Researcher: The target is TsaE, a tRNA threonylcarbamoyladenosine biosynthesis protein from Tepidicaulis: MMDEQVILPDMTGAYEAVLPDEAATRALGRALAGLVEPGDLIALWGDLGMGKSVLARALIQEAQRLAGGQVEDVPSPTFTLVQTYEAGGLSLAHFDLYRIGAPEEIYELGLDEALETGAALIEWPGRLEDLLPEERLDILIEERDKERAARLKGPARLIEGVRAALRQKRPAGEK

The starting design is a 74-residue minibinder: MTAMQRLRRHFADRLRQARDDMLQAMAEAGGEETEEQVRERARAEYKALLREQQEAQRRLRRELAARGLSERDQ

Backbone model:
Amino acid sequence: MMDEQVILPDMTGAYEAVLPDEAATRALGRALAGLVEPGDLIALWGDLGMGKSVLARALIQEAQRLAGGQVEDVPSPTFTLVQTYEAGGLSLAHFDLYRIGAPEEIYELGLDEALETGAALIEWPGRLEDLLPEERLDILIEERDKERAARLKGPARLIEGVRAALRQKRPAGEK
Amino acid sequence: MTAMQRLRRHFADRLRQARDDMLQAMAEAGGEETEEQVRERARAEYKALLREQQEAQRRLRRELAARGLSERDQ
């Protein structure tokens, strides 16, 4: 059985957003929902309980709301490892890789198909080791000084879009 | 389709073929050591394809930037 330390990505130069409560985590997810496109891979890093599933759920539910269709429940797929959702013409694949047996199983789960037709959200992305695609958005959620924060590093389009969305919800003179 | 979308599809097709080949080889494997060999070969092939895709995508982005375009400007 593979129990391992989370191997964190290089977050040098990452954009940081403070997450004072669960609503802030949901707001980050909703901001991303308006930005994701086919081919986007969002890797969600952080320990159990840091809000990875909350963010993934908010992203998927907001994408479905924006498309005007049914908004589904989005539990983490702990047993099936993947669950796919439709938001209009965009497919969203939610992966939870905590229990994956080996990294190469990811192509049995259909990551390549998911990225062709939509976006992928991956919890526990470190389980993929060197099979984790370099073209991705990394979001690291962690607690510092009793305050939760998200650090984002990846495609400029996604970073700038999130910065713009979150800036509009903050008073002037704050980040 | 944009040029980046066509590139993604090309590599998705190749990755799908590699997965299908691995699954067929696994179905035909005659033992645990043989299955282990199939898995290691498949992992190496998948890694090579991912590296090739990454390099192709970086080249395309450089070419688009030289023309003043983003990957969505097509």

Where does it sit?

Modeller: Its two helices lie across an acidic patch of the target, comprising a helical stretch from Pro103 to Glu116 and loops at Glu37 to Gly39 and Glu129 to Glu135. Every structure and outcome here is a computer prediction, not a measurement.

Researcher: How does predicted affinity change with Ala42Pro, in the binder's second helix?

Modeller: It falls sharply. Ala42 has no lasting target contact, yet the variant cannot be placed reliably. Proline probably disrupts the helix.

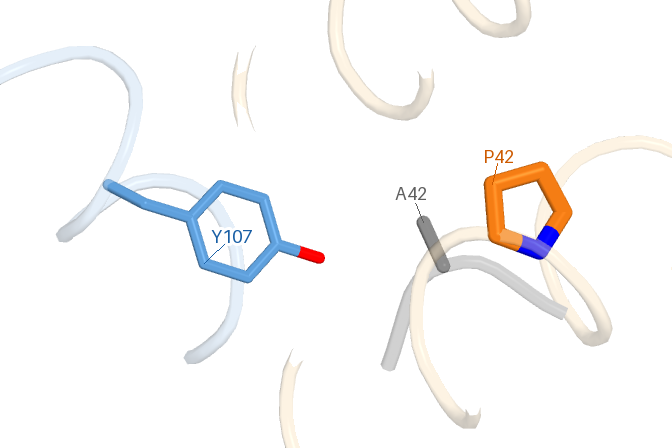
Ala42Pro laid onto the earlier pose near Tyr107, with the old side chain gray, the new one orange and target residues blue. Dashes in these pictures mark polar contacts in a single prediction; the text goes by what most predictions agree on, which may be fewer bonds.

Researcher: Is the binder worse with Ala42Tyr?

Modeller: Yes, it is predicted to bind far worse, again without a dependable pose. Tyrosine is easier on a helix than proline, so this position may also be short of room.

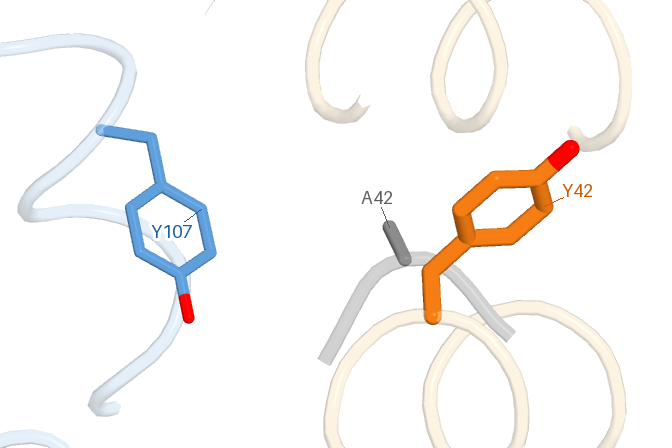
Ala42Tyr near the target's Tyr107.

Researcher: Does Glu71Asp, in the binder's tail loop, make it better?

Modeller: No, it is predicted to be about the same. Neither acid keeps a contact with the target, and the starting sequence remains the working design.

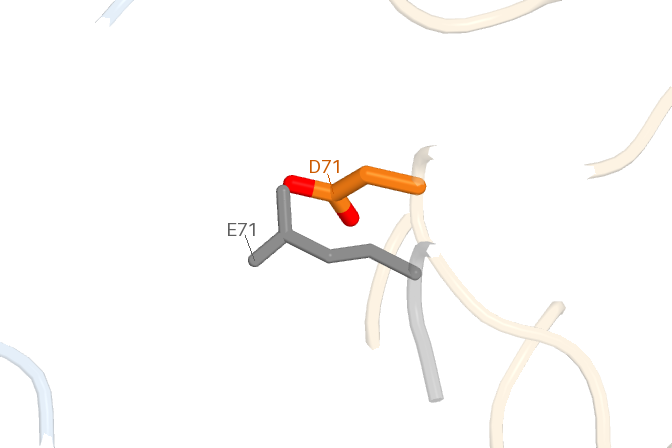
Glu71Asp, with no target residue close enough to draw.

Researcher: Say we put Gln54Glu into the second helix. Gain, loss or no real change?

Modeller: A predicted gain, so this becomes the working design. Gln54 rests against the target's Glu134 and hydrogen bonds to it. Glu54 stays against that residue and bonds to its backbone, where an amide NH can suit a carboxylate. That may outweigh the nearby like charge and the packing that binder Arg43 and Tyr46 lose on target Leu131.

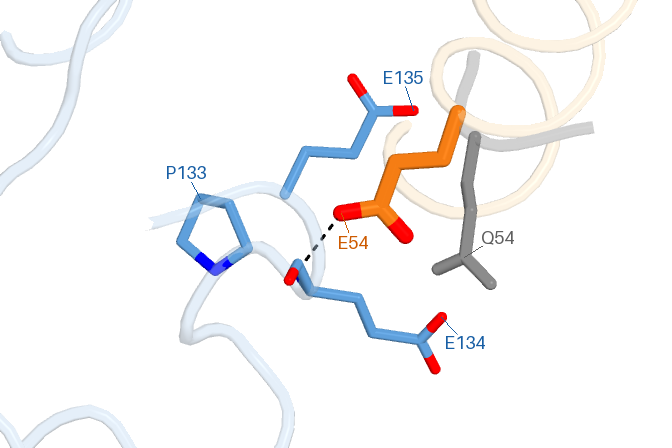
Gln54Glu beside the target's Pro133, Glu134 and Glu135.

Researcher: What affinity change is expected for Tyr46Pro, in the same helix?

Modeller: A large decrease. Tyr46 lies against the target's Glu104 and Tyr107, while the proline variant has no trustworthy pose. It loses the ring and probably distorts the helix too.

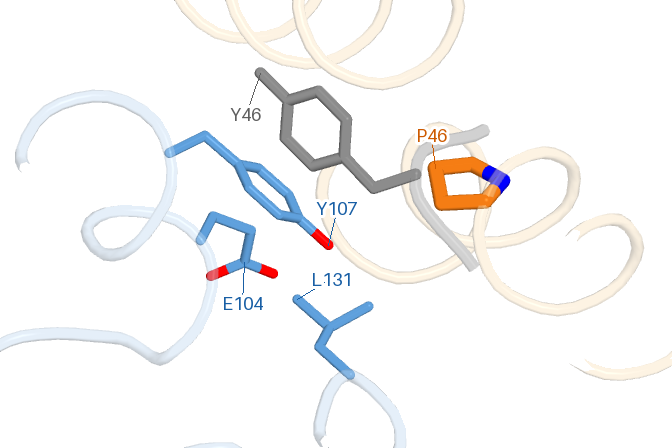
Tyr46Pro with the target's Glu104, Tyr107 and Leu131.

Researcher: Describe the predicted effect of Arg39Tyr, earlier in that helix.

Modeller: Predicted affinity drops steeply. Arg39 leans on the target's Glu104, and with tyrosine no convincing pose emerges. A flexible, positive side chain presumably suits this acidic edge better than a neutral ring.

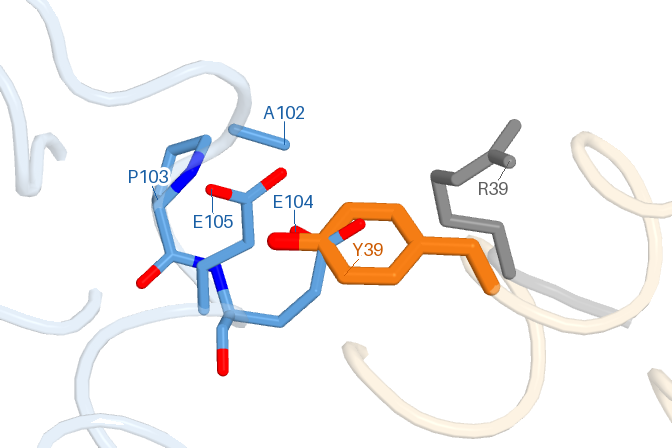
Arg39Tyr laid onto the earlier pose, beside the target's Ala102, Pro103, Glu104 and Glu105.

Researcher: Is Leu50Phe worse than the working design?

Modeller: Yes, far worse in the prediction. Leu50, in the second helix, nestles against the target's Leu131 and Pro133. The variant's placement is uncertain, perhaps because the larger, rigid ring does not fit there.

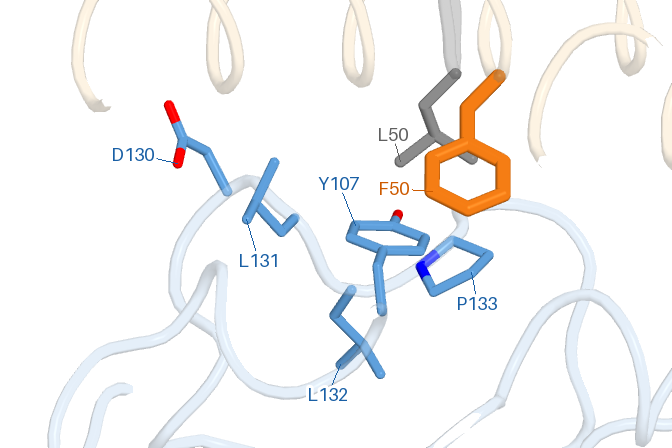
Leu50Phe with the target's Tyr107 and Asp130 to Pro133.

Researcher: Does Tyr46Phe make a better binder?

Modeller: Yes, it is predicted to, and it joins Glu54 in the working design. Phe46 keeps tyrosine's contacts with the target's Glu104 and Tyr107 and adds Leu131. Shedding the hydroxyl may let the ring settle against that nonpolar side chain. Elsewhere, binder Arg8 and Glu54 gain hydrogen bonds to the backbones of target Pro38 and Glu135 respectively, and binder Arg58 gains a salt bridge to Glu135.

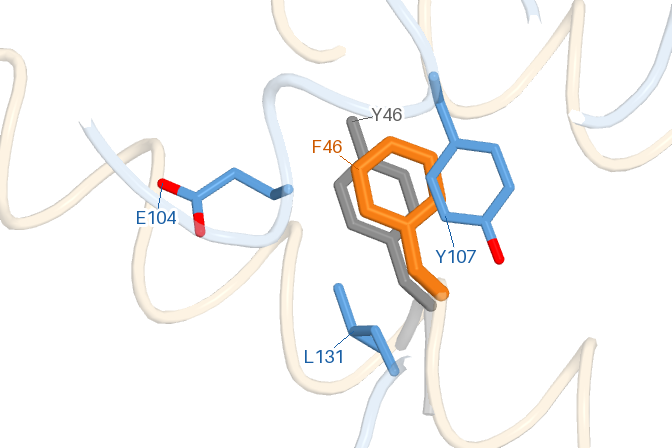
Tyr46Phe with the target's Glu104, Tyr107 and Leu131.

Researcher: Suppose we introduce Glu54Arg. Gain, loss or neither?

Modeller: A large predicted loss. Glu54 now lies along the target's Pro133 to Glu135, bonding to the backbone of both glutamates. Arginine makes a salt bridge with Glu134 but gives up those bonds, while binder Leu50 leaves Pro133 and Arg58 loses its bridge. Fitting the loop's backbone seems to matter more here than opposing its charge.

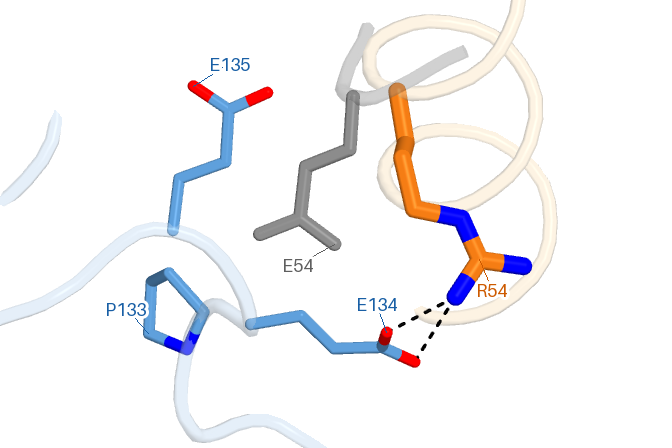
Glu54Arg beside the target's Pro133, Glu134 and Glu135.

Researcher: What is expected from Arg16Tyr, in the first helix?

Modeller: A large decrease in predicted affinity. Arg16 forms a salt bridge with the target's Glu113, whereas tyrosine only grazes Asp112. Binder Met22 and Arg39 also lose hold of target Glu108, suggesting the disturbance spreads.

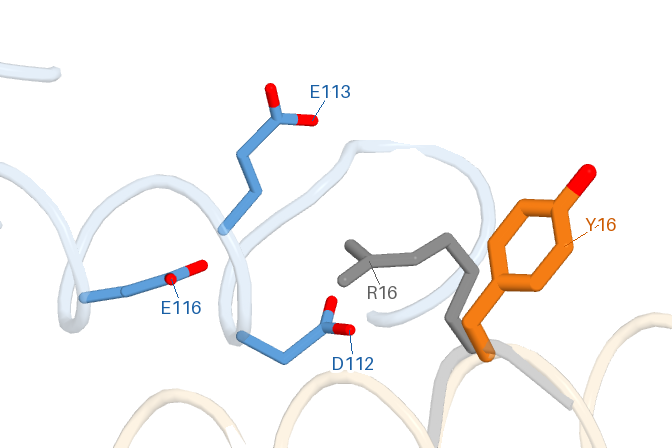
Arg16Tyr near the target's Asp112, Glu113 and Glu116.

Researcher: How does predicted affinity respond to Leu50Trp?

Modeller: It falls a long way. Tryptophan keeps the target's Pro133, reaches Leu115 and hydrogen bonds to Tyr107, but abandons Leu131. Binder Met22 and Arg39 lose target Glu108, and Glu54 loses Pro133. Together with phenylalanine, this suggests that a big ring displaces the binder, whatever new contacts it makes.

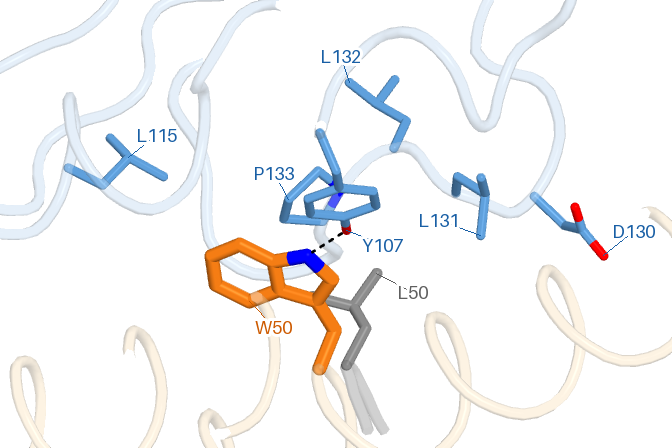
Leu50Trp with the target's Tyr107, Leu115 and Asp130 to Pro133.

Researcher: Does Glu54His leave the binder worse?

Modeller: Yes, it is predicted to bind worse, though the drop is smaller than with arginine. Histidine still hydrogen bonds to the target's Glu134 and Glu135 but lacks glutamate's contact with Pro133. Binder Leu50 also loses Pro133, and Arg58 its bridge to Glu135. Glutamate may be holding its neighbours in position.

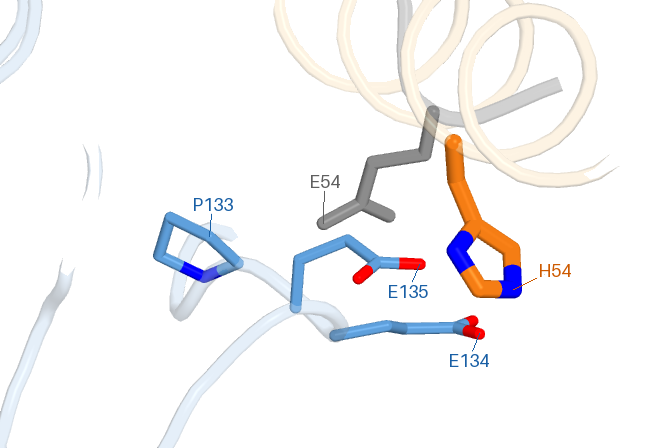
Glu54His beside the target's Pro133, Glu134 and Glu135.

Researcher: Does Arg16Met improve the binder?

Modeller: No, it is predicted to be much worse. Methionine merely brushes the target's Asp112 and Glu113, and the salt bridge is gone, as is binder Arg39's bridge to target Glu108. Since neither a ring nor a flexible neutral chain substitutes, the positive charge is probably what counts.

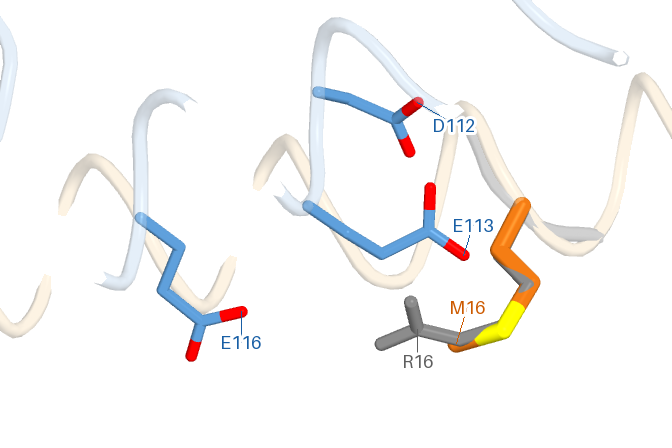
Arg16Met near the target's Asp112, Glu113 and Glu116.

Researcher: Say we make Arg58Asn in the second helix. Gain, loss or no real change?

Modeller: A predicted loss. Arg58 pairs with the target's Glu135, while the shorter, neutral asparagine finds no lasting partner. Binder Glu54 also loses its bond to the Glu135 backbone, so the two positions may support each other.

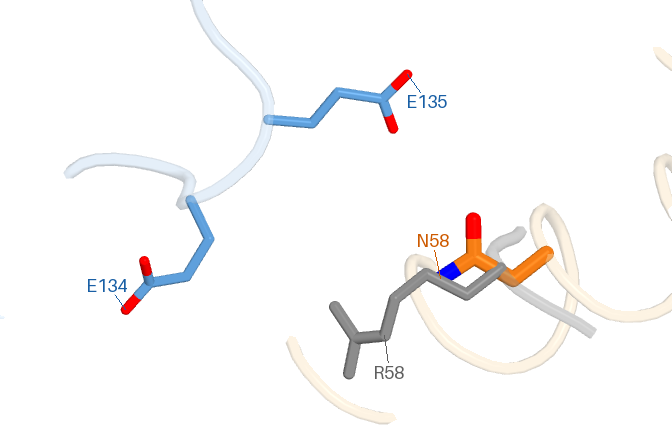
Arg58Asn near the target's Glu134 and Glu135.

Researcher: What is the expected change for Met22Phe, in the first helix?

Modeller: A decrease. Met22 rests on the target's Glu108, but phenylalanine sits on Glu104 instead, and binder Arg39 loses its bridge to Glu108. The stiffer ring may upset the arrangement around that acid.

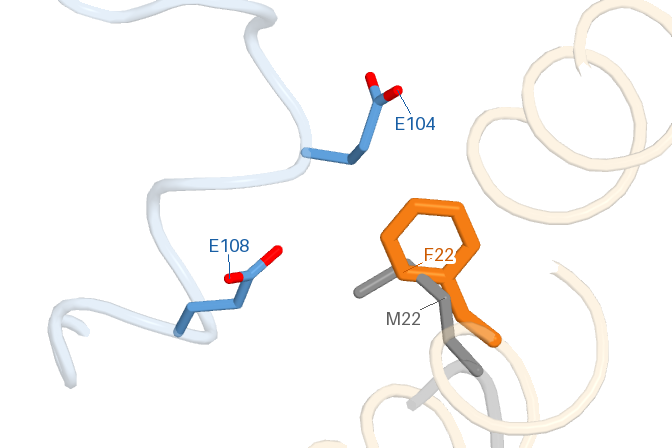
Met22Phe with the target's Glu104 and Glu108.

Researcher: Describe the predicted change with Ala12Leu, also in the first helix.

Modeller: Predicted affinity falls heavily. Ala12 tucks against the target's Asp112 and Glu116, while leucine touches Asp112 and Glu113. Binder Arg8 loses target Gly39, and the distant links from Glu54's hydrogen bond and Arg58's salt bridge to Glu135 break. The added bulk probably nudges the whole binder.

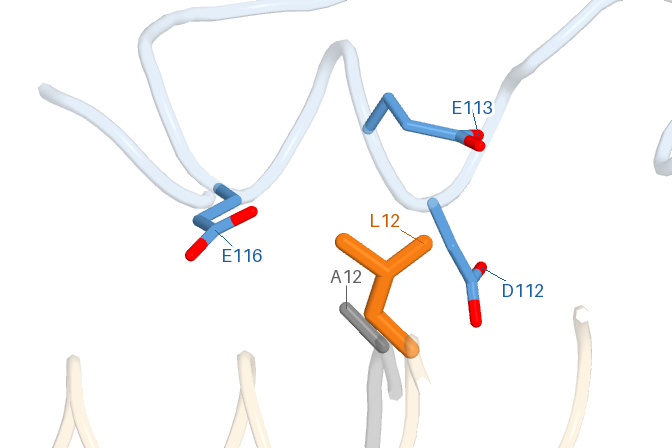
Ala12Leu with the target's Asp112, Glu113 and Glu116.

Researcher: Is the binder worse with Arg9Thr, in the same helix?

Modeller: No, it is predicted to bind about the same. Threonine replaces Arg9's packing and salt bridge on the target's Glu116 with a hydrogen bond, which appears to suffice. The working design keeps arginine.

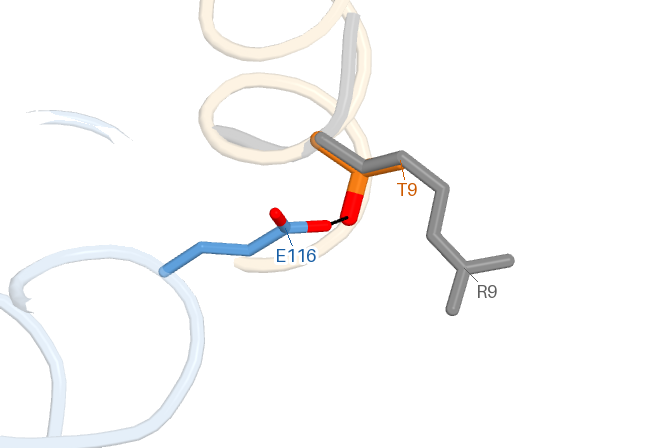
Arg9Thr beside the target's Glu116.

Researcher: Which design is best overall?

Modeller: The one carrying Gln54Glu and Tyr46Phe, which has a confidently modelled interface and is predicted to bind far better than the start: MTAMQRLRRHFADRLRQARDDMLQAMAEAGGEETEEQVRERARAEFKALLREQEEAQRRLRRELAARGLSERDQ

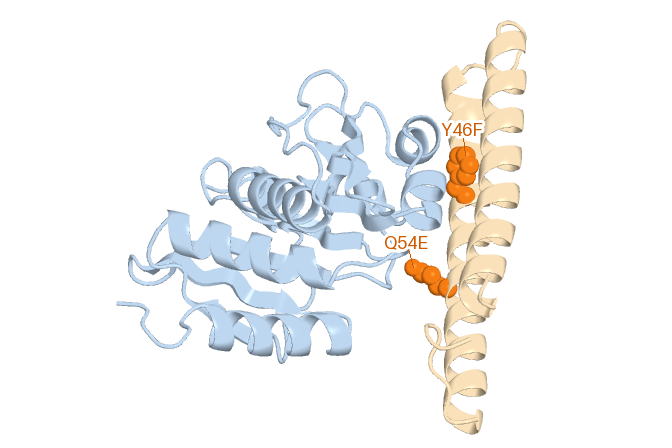
The final complex, with the target pale blue, the binder pale orange and the changed side chains as orange spheres.

Researcher: So what does this target want from a binder?

Modeller: The predictions favor a snug nonpolar core ringed by arginines. At the core, binder Phe46 meets the target's Tyr107 and Leu131, and Leu50 meets Leu131 and Pro133. Around it, binder Arg16 pairs with target Glu113, Arg39 with Glu104 and Glu108, and Arg58 with Glu135. Binder arginines 19, 43 and 61 and Lys47 also make contacts, but no swap tests them.

Positive charge is not favored everywhere. Position 54 does best with glutamate against the target's loop backbone, and position 9 tolerates threonine. The predictions favor keeping alanine at 12 and 42 and flexible methionine at 22, and avoiding proline in the second helix, aromatic rings at 50 and neutral replacements for the arginines at 16, 39 and 58.